Editing an antibody Fv against a phage tail assembly protein

The target, a phage tail assembly protein from Gammaproteobacteria (residues unprefixed): MENPNSATITLNVPIKTSDKPIGSFTMRKPSAGELRGVKLFDMMQGDTAAYIEVLPRVTNPALTKGQAASLDLSDILQVMEKVGDWFAGKSESTPAA

The starting Fv (heavy chain H:, light chain L:, each numbered sequentially): VH: EVKLVESGGGLVKPGGSLKLSCAASGFTLRLHLMSWVRQTPEKRLEWVVSIFVTGTIRYLDSVKGRFTVSRDNARNILYLQMTSLRSEDTAMYFCARPGVTKGVGGITPAVWGAGTSVTVSS VL: DVLMTQTPLSLPVSLGDQASISCRSSQTLDDPLIGSYFDWFLQKPGQSPKLLIYKVSNRASGVPDRFSGSGSGTDFTLKISRVEAEDLGVYYCFQSSPYSSTFGGGTKLEIK

Every structure and every effect on binding here is a computer prediction, not a measurement.

1. What do H:Val53 to Asn, L:Leu33 to Met and L:Ser97 to Lys do to binding? Predicted binding becomes much weaker, so the starting design remains the reference. H:Val53 originally rests against Gln45 and Gly46, L:Leu33 meets Leu35, and L:Ser97 grazes Phe41. The variant cannot be placed reliably, leaving the cause open.

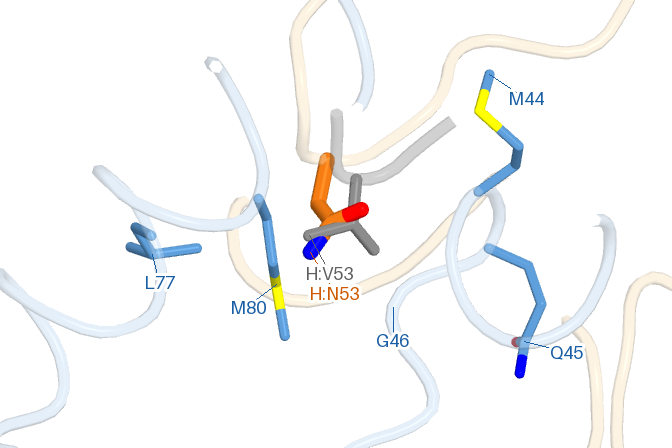
H:Val53 to Asn, overlaid on the reference pose near Met44, Gln45 and Gly46, with the old side chain gray, the new one orange and target residues blue. These views use one predicted model apiece and draw its polar contacts as dashes; the text goes by what most predictions agree on, which may be fewer bonds.

2. With H:Phe52 to Pro and L:Tyr99 to Lys, does the Fv hold on as well as before? No, it is predicted to hold less well, and its position is uncertain. Proline removes an aromatic ring from Phe41 and Met44, plausibly a greater loss than L:Tyr99, which only skims Leu40 and Phe87.

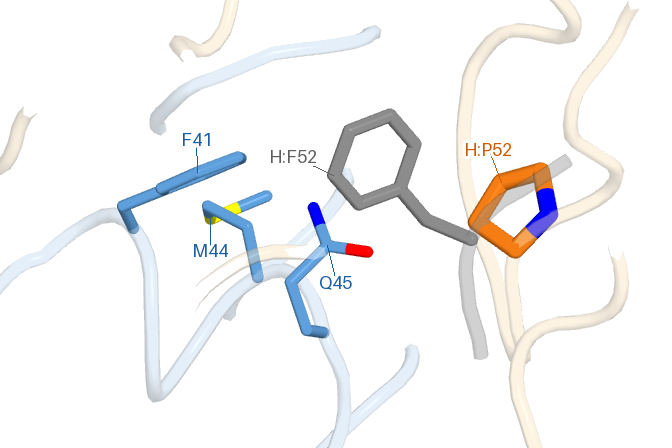
H:Phe52 to Pro beside Phe41, Met44 and Gln45.

3. Do H:Thr54 to Val and L:Ser96 to Gln bring stronger binding than the reference? Yes, computed binding is much stronger, and this becomes the reference. Valine replaces a hydroxyl with a methyl against nonpolar Met44, Met80 and Gly84, while L:Gln96 keeps the Phe41 contact. The Fv shifts and H:Ile107 leaves Phe41. Backbone hydrogen bonds now join H:Val53 and H:Val54 to Met44, and H:Val104 to Gly46, while H:Arg58 bonds to the Phe87 backbone. This reseating may explain the gain, though neither edit is tested alone.

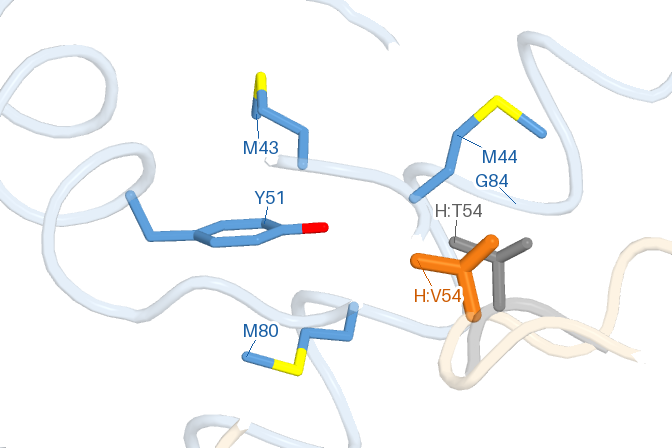
H:Thr54 to Val beside Met44, Met80 and Gly84.

4. What follows from H:Val104 to Ile and L:Ile34 to Val? Predicted binding is about unchanged, and the reference stays. The larger H:Ile104 reaches Leu73 and Leu77, and L:Val34 adds a backbone bond to Leu40. Losing the bond from H:Arg58 to Phe87 may offset these gains.

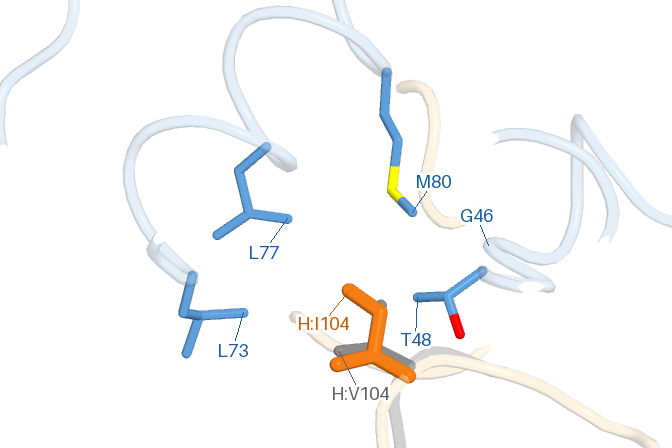
H:Val104 to Ile near Gly46, Leu73, Leu77 and Met80.

5. Is the hold maintained with H:Arg30 to His, H:Arg58 to Met and L:Tyr99 to Pro? No, the modelled hold is far poorer, with no dependable pose. L:Tyr99 only brushes Leu40, but the arginines form salt bridges with Glu81 and Glu92 respectively, so losing their charge is a likely cost.

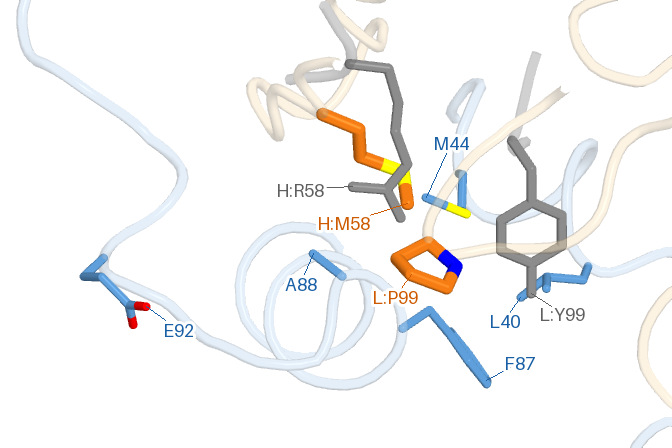
H:Arg58 to Met and L:Tyr99 to Pro near Leu40, Phe87 and Glu92.

6. Do H:Leu31 to Met, H:Gly103 to Glu and L:Leu33 to Pro strengthen binding? No, predicted binding weakens. H:Met31 reaches Leu73 as well as Leu77, and L:Pro33 retains the Leu35 and Leu40 contacts. However, the Fv shifts, costing H:Val104 its Gly46 bond and Met80 packing, and H:Arg58 its Phe87 bond. H:Glu103 finds no lasting partner, perhaps repelled by Asp47, which the glycine grazes.

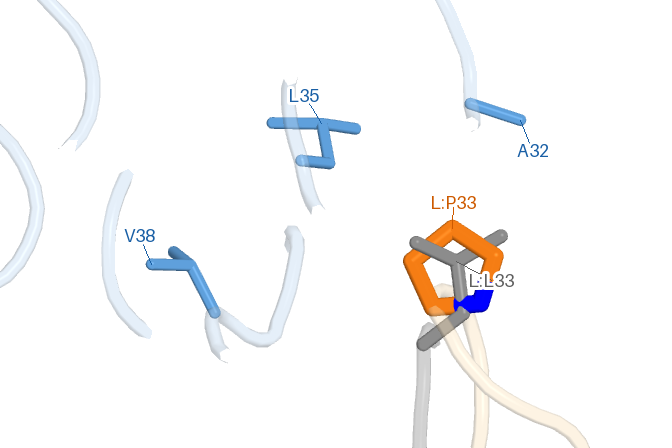
L:Leu33 to Pro beside Ala32, Leu35 and Val38.

7. Does the grip survive H:Arg30 to Val, H:Thr56 to Ser and H:Gly103 to Gln? It is predicted to be much weaker, and no trustworthy pose emerges. Valine cannot form the Glu81 salt bridge, serine offers less surface to Met44 and Ala88, and glutamine may crowd the loop around Gly46. Any of these could contribute.

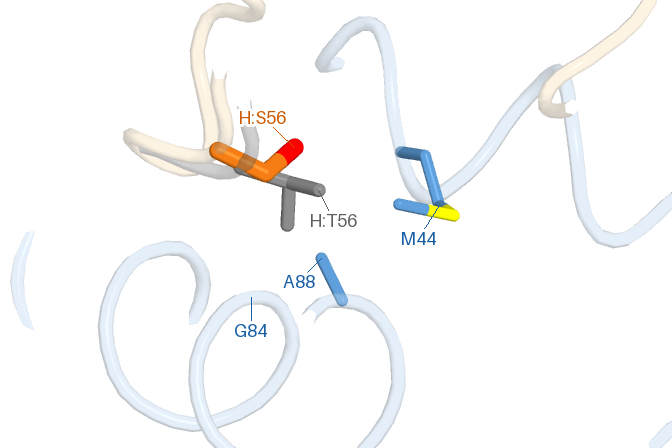
H:Thr56 to Ser beside Met44, Gly84 and Ala88.

8. How do H:Pro109 to Asn, L:Ile34 to Val and L:Ser97 to Asn affect binding? Computed binding becomes stronger, and all three enter the reference. L:Val34 bonds to the backbone of Leu40 as well as Phe41, but it also does so in round 4 without a net gain. H:109 still lacks a steady contact and L:97 still only grazes Phe41, so the contacts do not settle the cause.

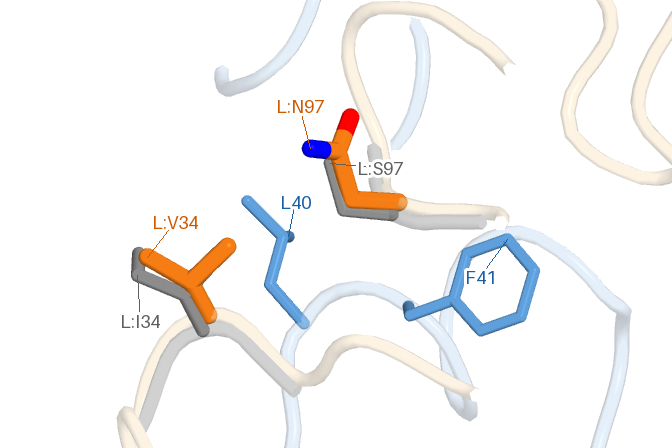
L:Ile34 to Val and L:Ser97 to Asn beside Leu40 and Phe41.

9. Does stronger binding result from H:Leu31 to Ile, H:Val104 to Thr and L:Tyr37 to Lys? No, predicted binding falls sharply. H:Ile31 loosens from Leu77, and the more polar H:Thr104 lets go of Gly46, Thr48 and Met80. L:Lys37 still meets Phe41 but lacks the tyrosine's hydrogen bond to Asp42. These losses probably add up.

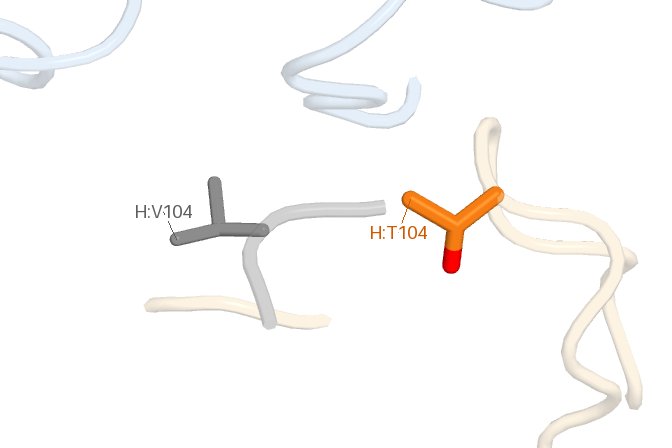
H:Val104 to Thr, with the old binder overlaid on the new pose and no target residue near enough to draw.

10. What consequence do H:Thr101 to Tyr and H:Lys102 to Tyr have? Modelled binding becomes weaker. The tyrosines keep the respective contacts with Gln45 and Asp47, so packing offers no explanation. Removing a positive charge beside Asp47 may matter.

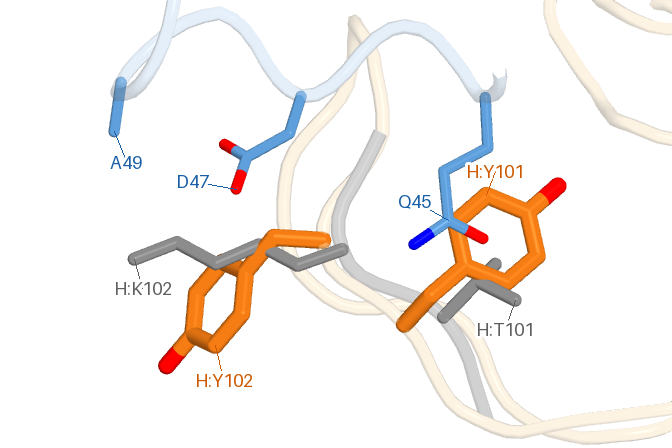
H:Thr101 to Tyr and H:Lys102 to Tyr near Gln45, Asp47 and Ala49.

11. With H:Val54 to Thr, H:Val104 to Ile and L:Gln96 to Glu, does the Fv hold as well as before? Yes, about as well by prediction, and the reference stays. H:Thr54 keeps its packing but loses the backbone bond to Met44, H:Ile104 trades Thr48 for Leu73, and L:Glu96 remains against Phe41. Valine at H:54 thus seems dispensable here, although the other edits may compensate.

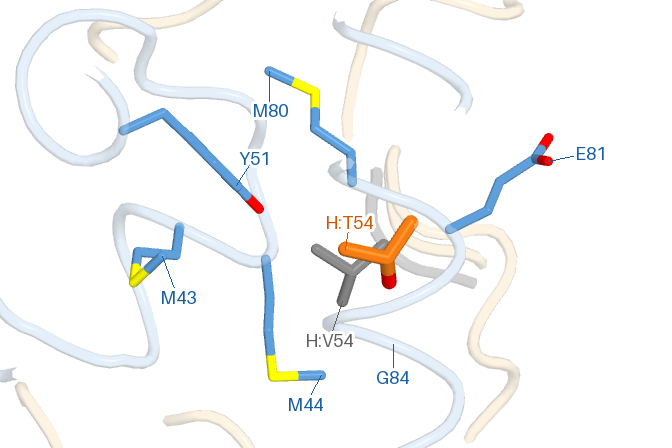
H:Val54 to Thr beside Met44, Met80 and Gly84.

12. Do H:Val53 to Met, H:Val54 to Ala and H:Gly103 to Thr improve on the reference? No, computed binding weakens greatly. H:Met53 lies against Leu77 and Met80 instead of Gln45 and Gly46, H:Ala54 meets Met80 and Glu81, and neither keeps its backbone bond to Met44. H:103 remains peripheral. The changed sizes at H:53 and H:54 may pull their backbone out of register.

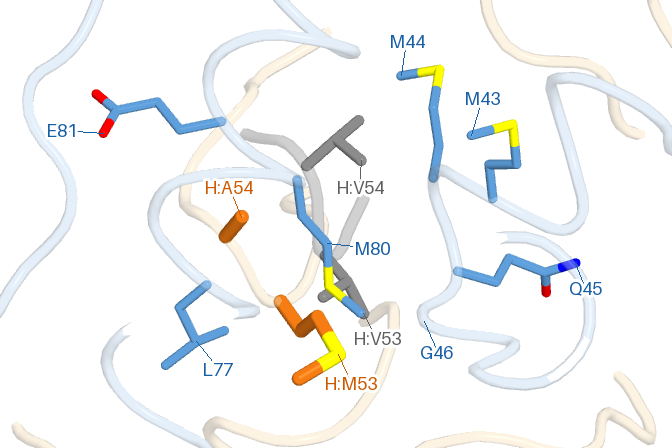
H:Val53 to Met and H:Val54 to Ala near Met44, Leu77, Met80 and Glu81.

13. What happens with H:Ile57 to Tyr and L:Val34 to Phe? Predicted binding becomes much weaker. Neither residue at H:57 has a steady target contact, but neighbouring H:Thr56 trades Met44 for Gly84. L:Phe34 leans on Leu40 while losing the backbone bond to it, suggesting that a bulky ring hinders close approach.

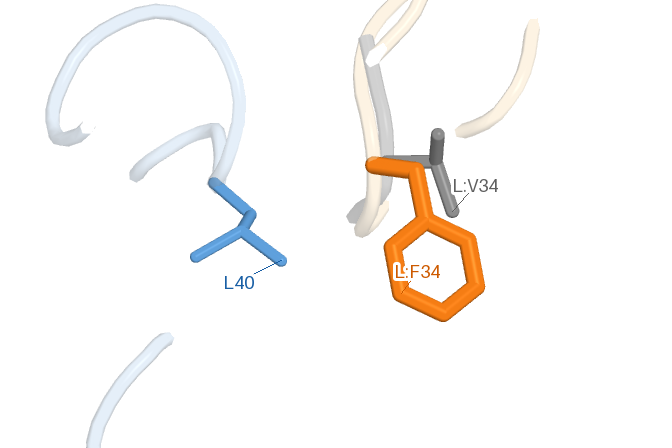
L:Val34 to Phe beside Leu40.

14. Does the Fv hold equally well with H:Ile57 to Thr, L:Tyr37 to Phe and L:Pro98 to Val? No, its expected hold is far weaker. H:Thr57 merely brushes Glu92, and L:Val98 preserves the packing against Leu40, Phe41 and Met44. L:Phe37 lacks the hydroxyl that bonds to Asp42, and L:Val34 loses its bond to Phe41. As in round 9, the Asp42 bond is implicated but not isolated.

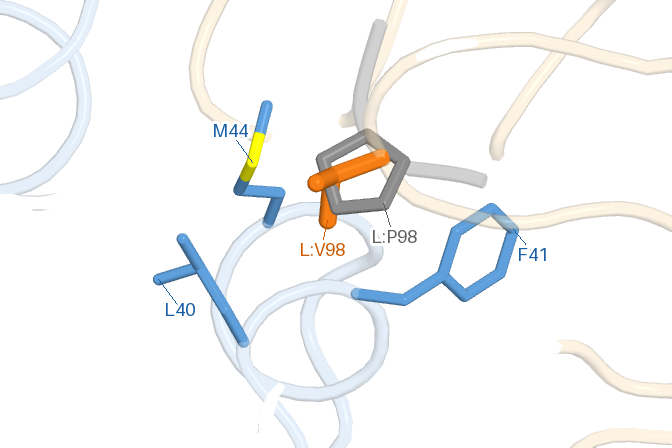
L:Pro98 to Val beside Leu40, Phe41 and Met44.

15. Do H:Phe52 to Trp and L:Gly35 to Asp tighten binding? No, predicted binding drops steeply. Tryptophan keeps Phe41 and Met44 and adds Gln45, while aspartate settles against Lys39. Yet L:Leu33 loses its Leu35 packing and Leu40 bond, and H:Val104 no longer rests on Gly46. The added bulk may unseat these loops.

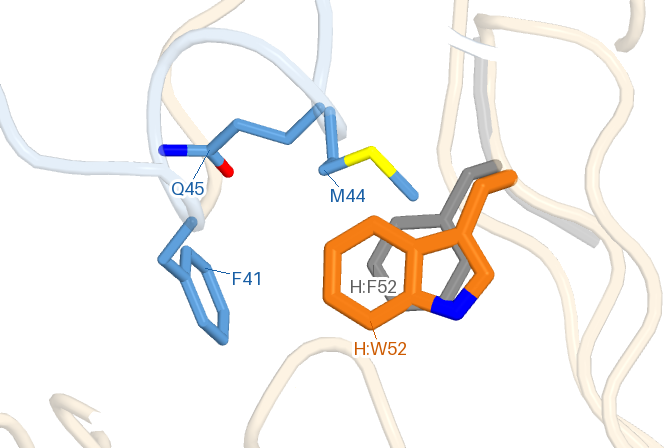
H:Phe52 to Trp beside Phe41, Met44 and Gln45.

The best design is the reference from round 8, predicted to bind far better than the start. It carries H:Thr54 to Val, H:Pro109 to Asn, L:Ile34 to Val, L:Ser96 to Gln and L:Ser97 to Asn.

Its sequence: VH: EVKLVESGGGLVKPGGSLKLSCAASGFTLRLHLMSWVRQTPEKRLEWVVSIFVVGTIRYLDSVKGRFTVSRDNARNILYLQMTSLRSEDTAMYFCARPGVTKGVGGITNAVWGAGTSVTVSS VL: DVLMTQTPLSLPVSLGDQASISCRSSQTLDDPLVGSYFDWFLQKPGQSPKLLIYKVSNRASGVPDRFSGSGSGTDFTLKISRVEAEDLGVYYCFQQNPYSSTFGGGTKLEIK

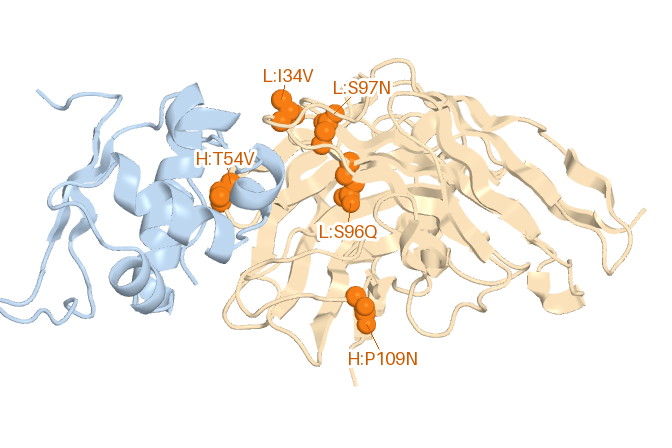
The final complex, with the target pale blue, the binder pale orange and side chains that differ from the start as orange spheres.

The predictions favor a snug, largely nonpolar cover over Phe41 and Met44, supplied by H:Phe52, L:Tyr37 and L:Pro98 with L:Gln96 alongside. They also favor compact branched residues where backbones pair: valine at H:53 and H:54 against Met44 (threonine can be tolerated at H:54), and valine or isoleucine at H:104 against Gly46 and at L:34 beside Leu40 and Phe41. Leucines at H:31 and L:33 cover Leu77 and Leu35.

The preferred designs keep H:Arg30 paired with Glu81, H:Lys102 beside Asp47, H:Arg58 bonded to the backbone near Ala88, and the L:Tyr37 hydroxyl on Asp42. Changes to avoid appear to be removing those polar groups, adding bulk at H:52, H:53, L:34 or L:35, making H:104 polar, and replacing H:Gly103. Each preference is inferred from edits made in combination.